Nanobody variants against bacterial elongation factor Tu

The binder covers a patch of strands and flanking loops on bacterial elongation factor Tu, where exposed hydrophobic side chains lie beside polar and charged ones.

Target sequence: MSSDIININAKLTLYTKENGGRETGIGTGYRPNHVMEYLPNSTDFPTTYIGQIDFEKDRIYPGETENVKIMFLRHQNIEELLKKGRIWWIHEGTRKIGEAEVLEILSE

Starting nanobody (VHH) sequence: EVQLVESGGGLVQPGRSLTLSCAASGFIFRLYIMGWYRQAPGKQRELVAAIADDNKAYADSVKGRFTISRDNAKNSIYLQMNSLRPEDTALYYCAALRLGTRDFYWGQGTQVTVSS

Folding the sequences together gives this model.
């Protein structure tokens, strides 16, 4: 039980700048904040998770949707949340810049 | 050669605070996810906190009490541990993780004991 990584395939959508997203594209190896649930009626920023997003394209630009691979650090209490079809949000700081959907949990 | 050197552990009473430090060398510091893990006797090593660039993650059991920080100029990370409880007793390890290359490095650990 020495693996510290959970691998998934996911569908990543970056919002346009007009919808609050980035001005520029992202490159492979991107490590945003992953937000699984917001805390209604709280001023605290929600729990965030660390995961690296990798893909074959040179860049993914605002407004695009692409299939990506994501490596999450295990033991962030995220394992139970990663199920096929789960949708979550991509942040840079407090700014929501996109969303993602679990397509497949990889057995690596 | 990668080196991760932890310090700041000790024996403290419940409710008190400690700050752990980790000095890193032998790799390009800003490229790595840095983190603190802990292992209590008879238990598996578990993540306490991690920092990737400015993004932080915490175990639920420490959220609100512990704060991870990074000083790139000193190649160092810190863990501020407030409101310590006996269940925080463990050997705390500094870790450097680069997911794309699967480089995972660990320090020797620093002991934190919370007891009356």

Every structure and outcome here reflects how a prediction model sees the interface, and none comes from an experiment. Numbering runs sequentially along each chain, not by an antibody scheme.

At the start, CDR1 meets target R31, which also forms a salt bridge with D53 in CDR2. Other CDR2 residues lie against target N33, T48, I50 and Q76. CDR3 covers target D4, I5, Q52, M71 and L73 and reaches E108, while the framework touches target T47, H75 and N77. This design is the initial running best.

Candidate 1 combines R30→I in CDR1 with R102→G in CDR3. Binder R30 only grazes target R31, and R102 forms a salt bridge with target E108. Predicted binding is about unchanged, and the starting design stays. The I30 backbone hydrogen-bonds to target R31, G102 brushes target M1, and binder L97 leaves target L73. The salt bridge may be dispensable, or its loss may be offset.

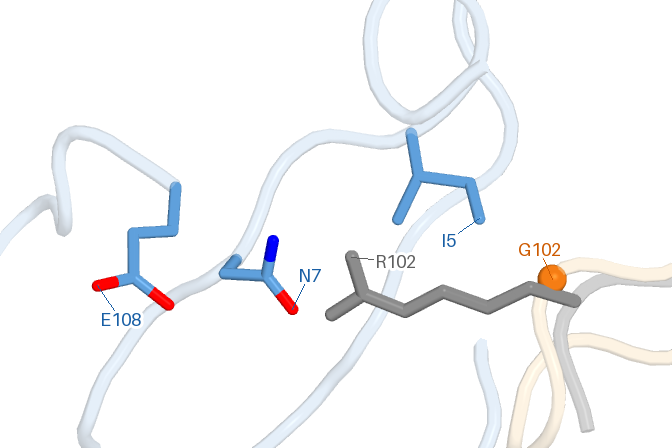
R102→G near target I5, N7 and E108, with the old side chain in gray, the new in orange and target residues in blue. Each close-up shows one of several predicted models, with close polar atoms joined by dashes; the text follows the consensus of the predictions, so the two can differ.

Candidate 2 makes the replacement I33→R in CDR1, where the isoleucine rests against target R31. It is predicted to impair binding severely. The binder can no longer be placed with confidence, plausibly because a long, positive side chain suits neither target R31 nor the hydrophobic residues nearby.

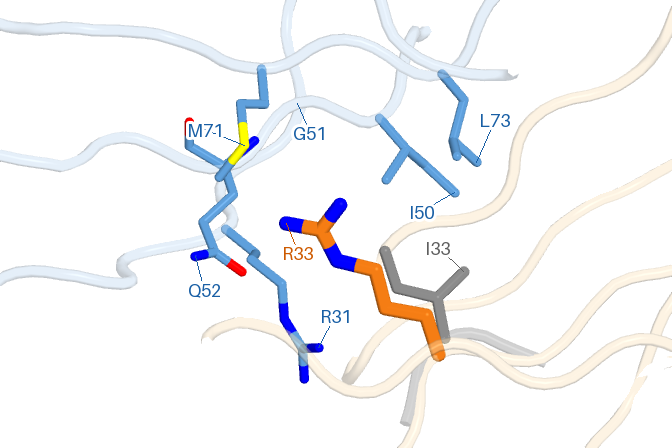
I33→R laid onto the earlier design's pose, with target R31, I50, Q52 and L73.

Candidate 3 pairs I33→V with G100→S in CDR3. Binder I33 leans on target R31, while G100 skims target Q52 and M71. The pair is predicted to improve binding and becomes the running best. V33 now sits against target I50, and S100 adds only a faint contact with target D54. Binder L97 moves from target L73 to I5, and binder K56 and K63 lose their hydrogen bonds. The smaller valine may let the binder settle differently, though neither replacement is tested alone.

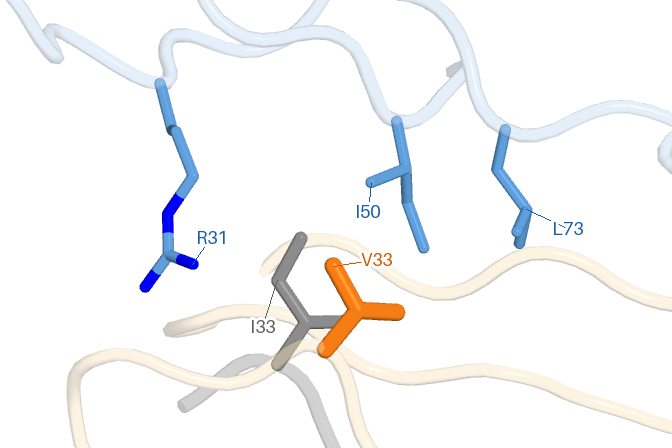
I33→V beside target R31, I50 and L73.

Candidate 4 carries N55→Q in CDR2 and S100→G. Binder N55 hydrogen-bonds to target T48 and the backbone of P32, and S100 lightly touches target Q52, D54 and M71. Predicted binding falls sharply. Q55 lies against target N33 and I50 and bonds to the Y49 backbone instead, while G100 stays peripheral. The extra methylene probably carries the amide past its former partners, although losing the serine may also count.

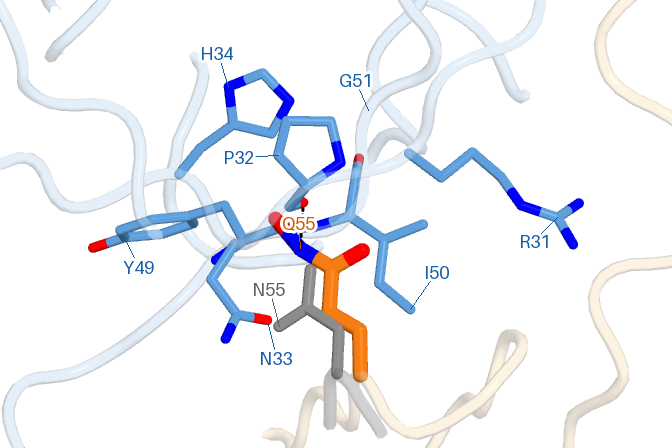
N55→Q among target P32, N33, Y49 and I50.

Candidate 5 tries K56→L in CDR2, at a lysine in marginal contact with target T48. This is predicted to impair binding greatly. Leucine makes the same marginal contact, so the contacts do not explain the result.

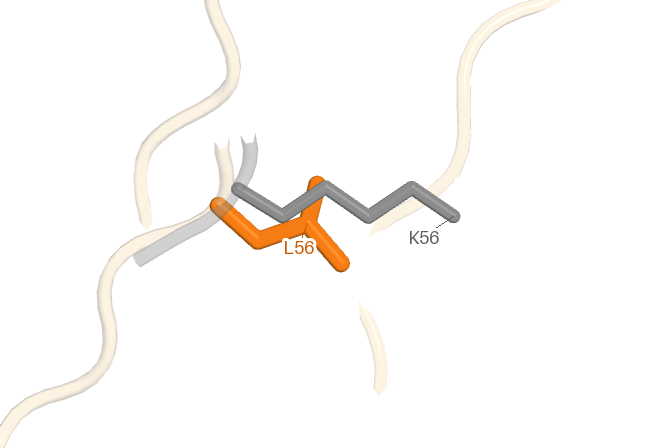
K56→L, with no target residue close enough to draw.

Candidate 6 joins L31→Q in CDR1 to L99→W in CDR3. The binder's L31 backbone hydrogen-bonds to target R31, and L99 presses on target I5 and Q52. Together they are predicted to impair binding. Q31 has no stable contact, while W99 spreads across target R31, I50, G51, Q52 and M71 but leaves I5. A wider footprint apparently does not repay what the two leucines give up.

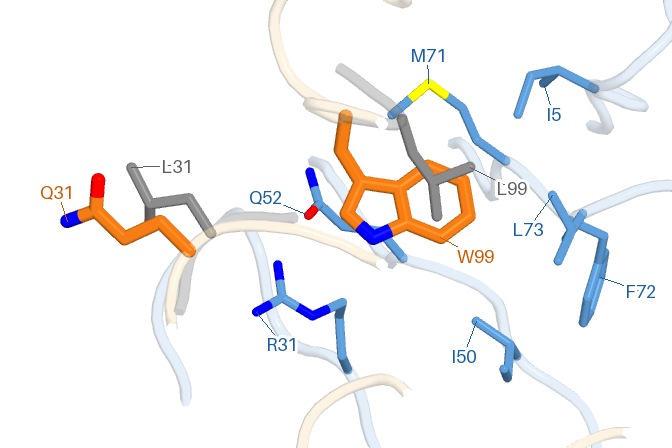
L99→W and L31→Q with target I5, R31, I50, Q52 and M71.

Candidate 7 brings L31→E and N55→L. Binder L31 bonds through its backbone to target R31, and N55 bonds to target P32 and T48. A large loss of binding is predicted. No reliable pose emerges. A leucine side chain cannot supply asparagine's hydrogen bonds, which is a likely cause, but the glutamate's share is unknown.

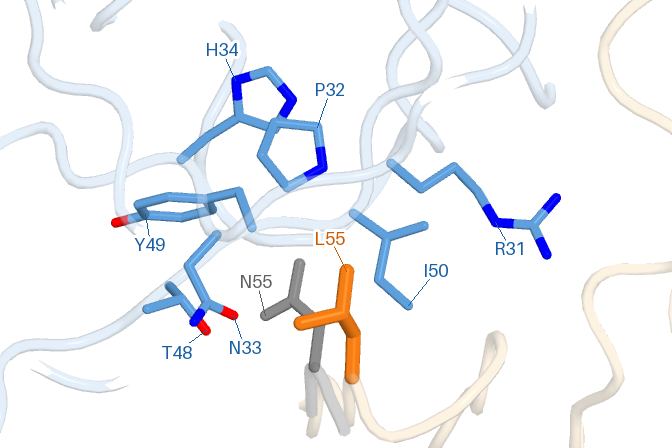
N55→L near target P32, N33, T48 and I50.

Candidate 8 tests N55→Y alone, exchanging the amide that bonds to target T48 and the P32 backbone. The replacement is predicted to impair binding heavily. With the pose uncertain, no new contacts can be assigned. Tyrosine can hydrogen-bond, but its ring is probably too large for a site that fits a short amide.

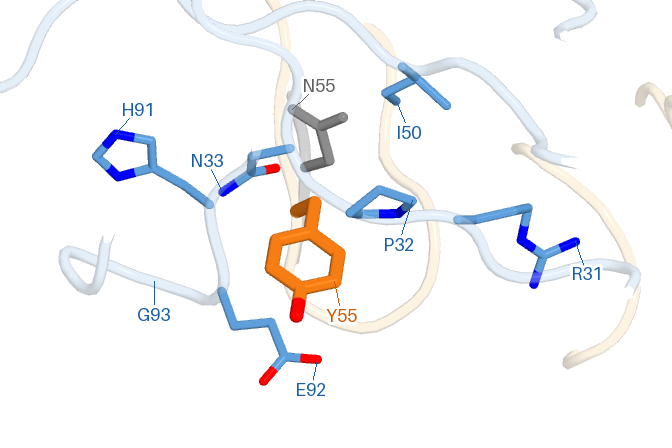
N55→Y with target R31, P32, N33 and I50.

Candidate 9 introduces D54→Y in CDR2, where the aspartate just reaches target N33. Binding is predicted to weaken. Y54 finds no lasting partner, and neighbouring N55 loses its hydrogen bond to target T48. The aspartate may therefore help hold the loop in a shape that serves N55.

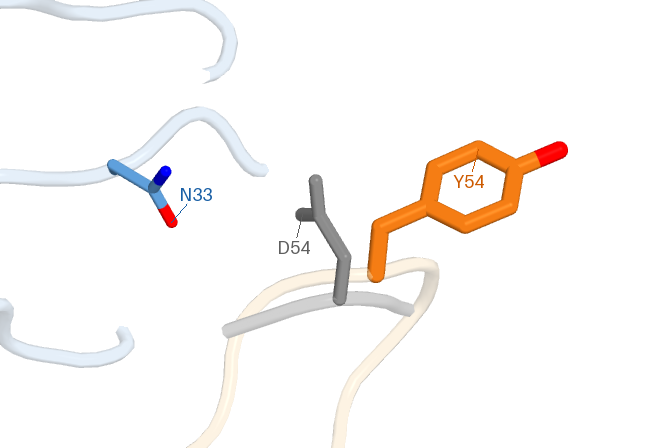
D54→Y beside target N33.

Candidate 10 combines V33→F with L97→Y in CDR3. Binder V33 contacts target I50, and L97 contacts target I5. The combination is predicted to impair binding severely. It yields no dependable placement on the target. One or both rings may crowd spaces that suit smaller aliphatic side chains.

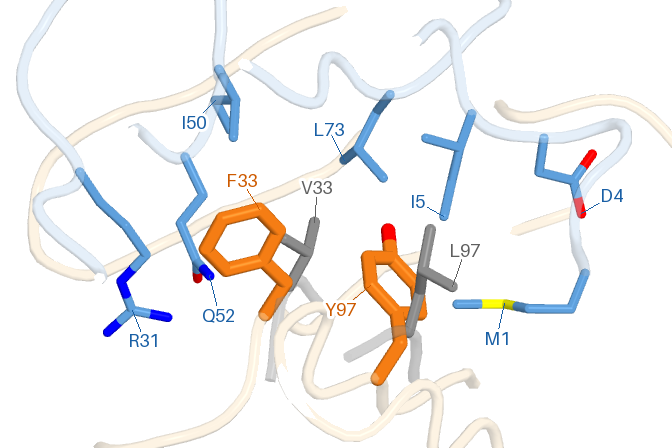
V33→F and L97→Y with target I5, R31, I50 and L73.

Candidate 11 makes two CDR2 replacements, A52→W and K56→Q. Binder A52 sits on target I50, and K56 grazes target T48. These are predicted to impair binding. W52 covers target R31 and I50 and bonds to the R31 backbone, and the Q56 backbone bonds to target T48. The pose shifts, however. The framework gains hydrogen bonds to target F45, T47 and H75, while binder R30 and N55 lose theirs to target R31 and P32. Tryptophan's bulk may displace the binder, though removing K56 could contribute, as candidate 5 suggests.

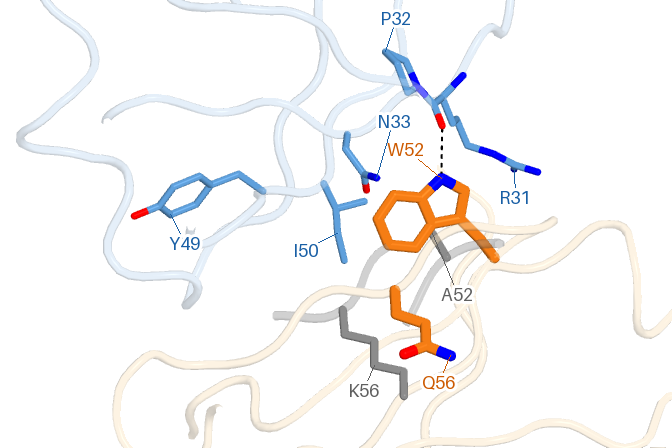
A52→W and K56→Q near target R31, P32, N33 and I50.

Candidate 12 tries R102→Y, at an arginine that lies against target I5 in the running best. The prediction is weaker binding. Y102 keeps target I5, adds M1 and S2, and hydrogen-bonds to N7. These added contacts do not account for the decline.

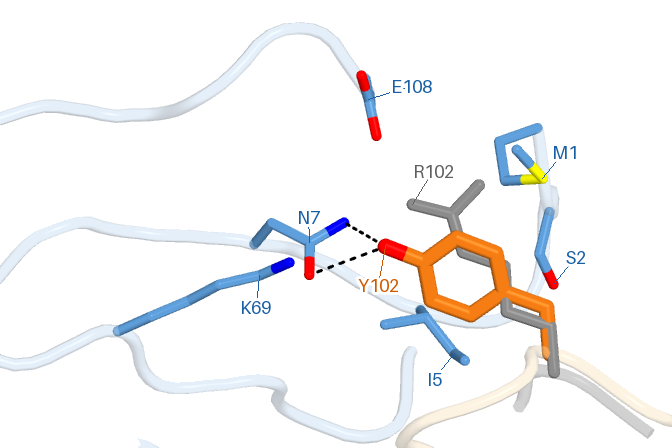
R102→Y with target M1, S2, I5, N7 and E108.

Candidate 13 makes the single replacement A52→L, at the alanine resting on target I50. It is predicted to improve binding greatly and is carried forward as the running best. L52 touches both target I50 and R31, and binder L99 gains target G51, although binder L31 loses its backbone hydrogen bond. Leucine likely fills space between the isoleucine and the arginine's aliphatic stem, without the displacement seen in the tryptophan candidate.

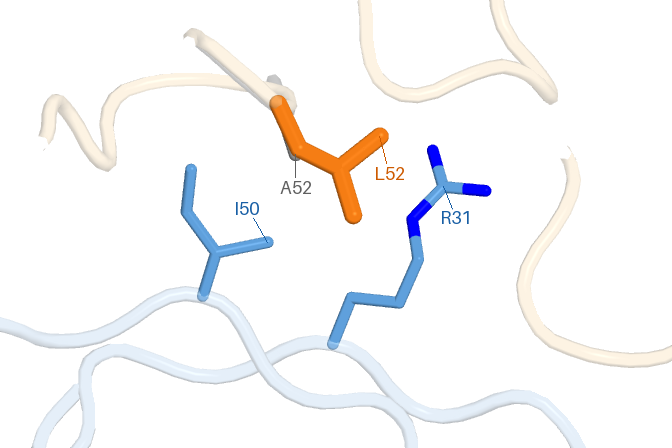
A52→L beside target R31 and I50.

Candidate 14 applies D53→Y to the aspartate that forms a salt bridge with target R31. Predicted binding drops steeply. Y53 lies against that arginine and hydrogen-bonds to it, and binder N55 gains contact with target N33. A neutral ring seems a poor substitute for the charge pair, even when it stays in touch.

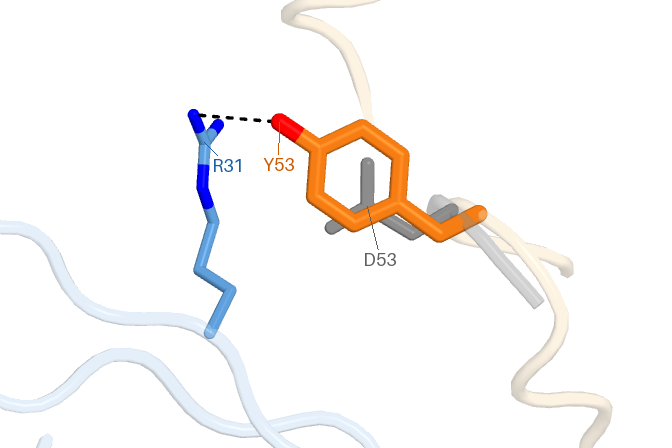
D53→Y beside target R31.

Candidate 15 pairs R30→Y with R102→G. Binder R30 bonds through its backbone to target R31, with the two positive charges close together, and R102 touches target I5 and forms a salt bridge with E108. The pair is predicted to improve binding, making a new running best. Y30 keeps the backbone bond, and G102 scarcely reaches target I5. Relief of charge repulsion may help, but candidate 1 removes the same charges without a gain, so the tyrosine itself or the intervening replacements probably matter too.

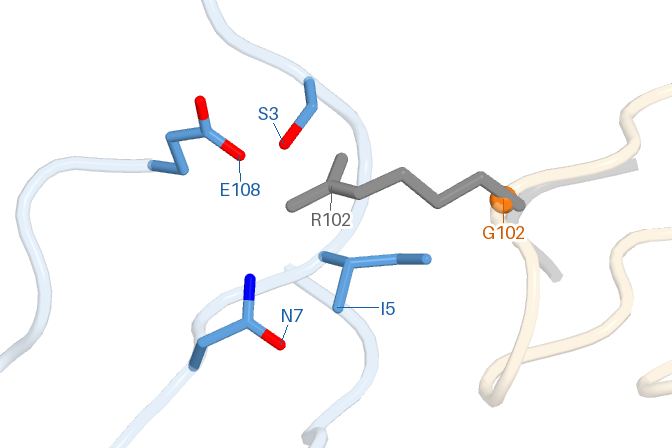
R102→G near target S3, I5, N7 and E108.

Candidate 16 carries A57→G in CDR2 and L97→F. Binder A57 rests on target Q76, and L97 on target I5. They are predicted to impair binding strongly. G57 retains only faint contacts, F97 lies on target L73 instead of I5, and binder V33 regains target I50. Glycine may loosen CDR2, and a ring may fit poorly at position 97, but the two effects cannot be separated.

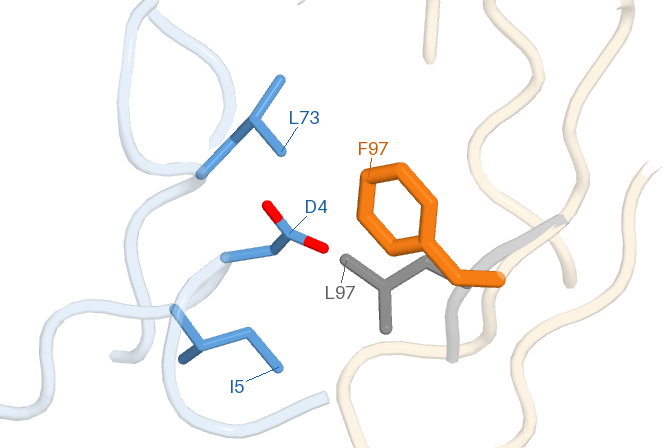
L97→F with target D4, I5 and L73.

Candidate 17 combines A50→D and D53→G in CDR2. Binder A50 brushes target I50 and L73, while D53 pairs with target R31. Binding is predicted to be far weaker. No trustworthy pose results. The candidate removes the salt bridge partner and probably buries a charge beside hydrophobic residues, and either could be costly.

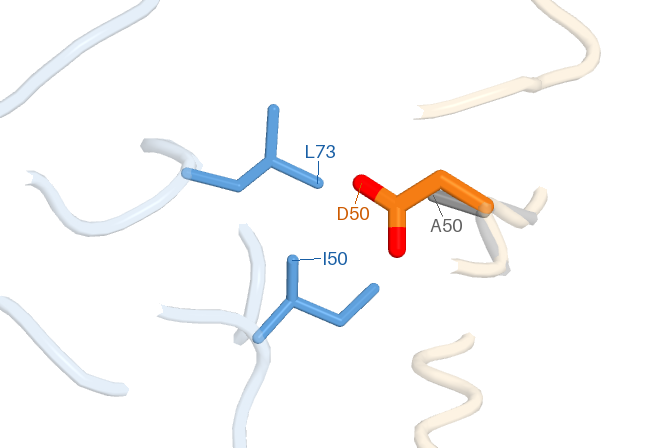
A50→D laid onto the earlier design's pose, with target I50 and L73.

Candidate 18 brings Y30→E and L99→I. The binder's Y30 backbone bonds to target R31, and L99 covers target I5, G51 and Q52. The replacements are predicted to impair binding greatly. E30 keeps the backbone bond, and I99 trades target G51 for M71. Such modest contact changes leave the size of the loss unexplained, though isoleucine's different branching or the missing ring may be involved.

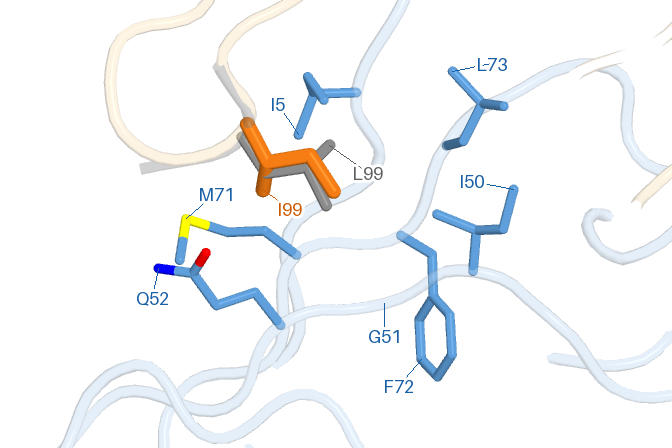
L99→I among target I5, G51, Q52 and M71.

Candidate 19 joins D54→L to N55→T. Binder D54 now hydrogen-bonds to target N33, and N55 bonds to target P32, N33 and T48 while lying against Y49 and I50. This is predicted to impair binding. L54 has no persistent contact, and T55 stays against target T48, Y49 and I50 but hydrogen-bonds only to N33. Elsewhere, binder A57 leaves target Q76, while binder V33 and L97 gain target I50 and D4 respectively. The thinner hydrogen-bond network is the likely cost.

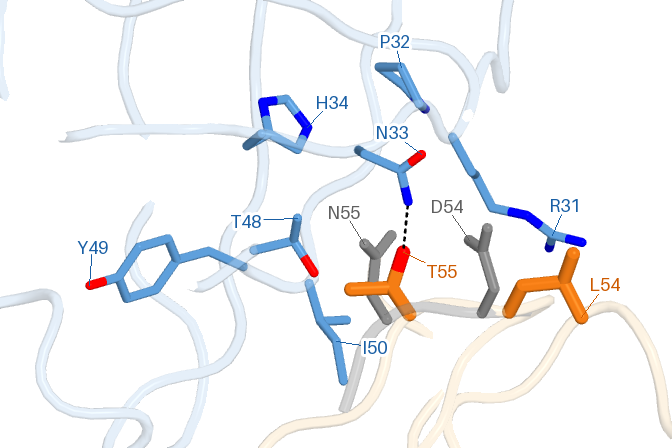
N55→T and D54→L with target P32, N33, T48, Y49 and I50.

The best design overall is candidate 15, which carries R30→Y, I33→V, A52→L, G100→S and R102→G and is predicted to bind far better than the start, with a confidently modelled interface.

Final sequence: EVQLVESGGGLVQPGRSLTLSCAASGFIFYLYVMGWYRQAPGKQRELVAAILDDNKAYADSVKGRFTISRDNAKNSIYLQMNSLRPEDTALYYCAALRLSTGDFYWGQGTQVTVSS

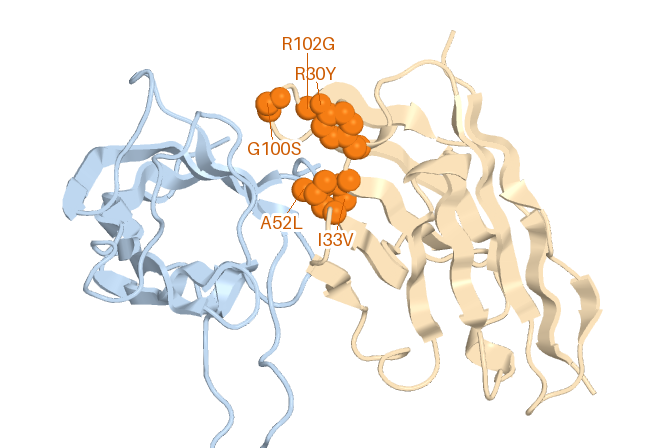
The whole final complex, with the target in pale blue, the binder in pale orange and side chains that differ from the start as orange spheres.

The predictions favor an interface carried by CDR2. Binder position 52 suits a medium hydrophobic side chain, with leucine spanning target R31 and I50. Position 53 suits an aspartate paired with target R31. Short polar residues, D54 and N55, supply hydrogen bonds around target P32, N33 and T48. Binder K56 is also worth keeping, although its contacts do not show why.

Around that core, the favored design has leucines at binder positions 97 and 99 over target I5, G51 and Q52, a small valine at 33, and a tyrosine at 30 whose backbone bonds to target R31. These preferences rest mostly on paired replacements. Binder L47, A57 and D60 hold the target loop from H75 to N77, while the salt bridge to target E108 appears unnecessary.

The predictions argue against arginine at binder position 33, tyrosine at 53, 54, 55 or 102, and every tested alternative to N55. With less certainty, they also disfavor aromatic rings at 33, 52, 97 and 99, and acidic residues at 30, 31 and 50. On this surface they favor compact hydrophobic side chains and well-placed short polar ones over large rings that merely touch more of the target.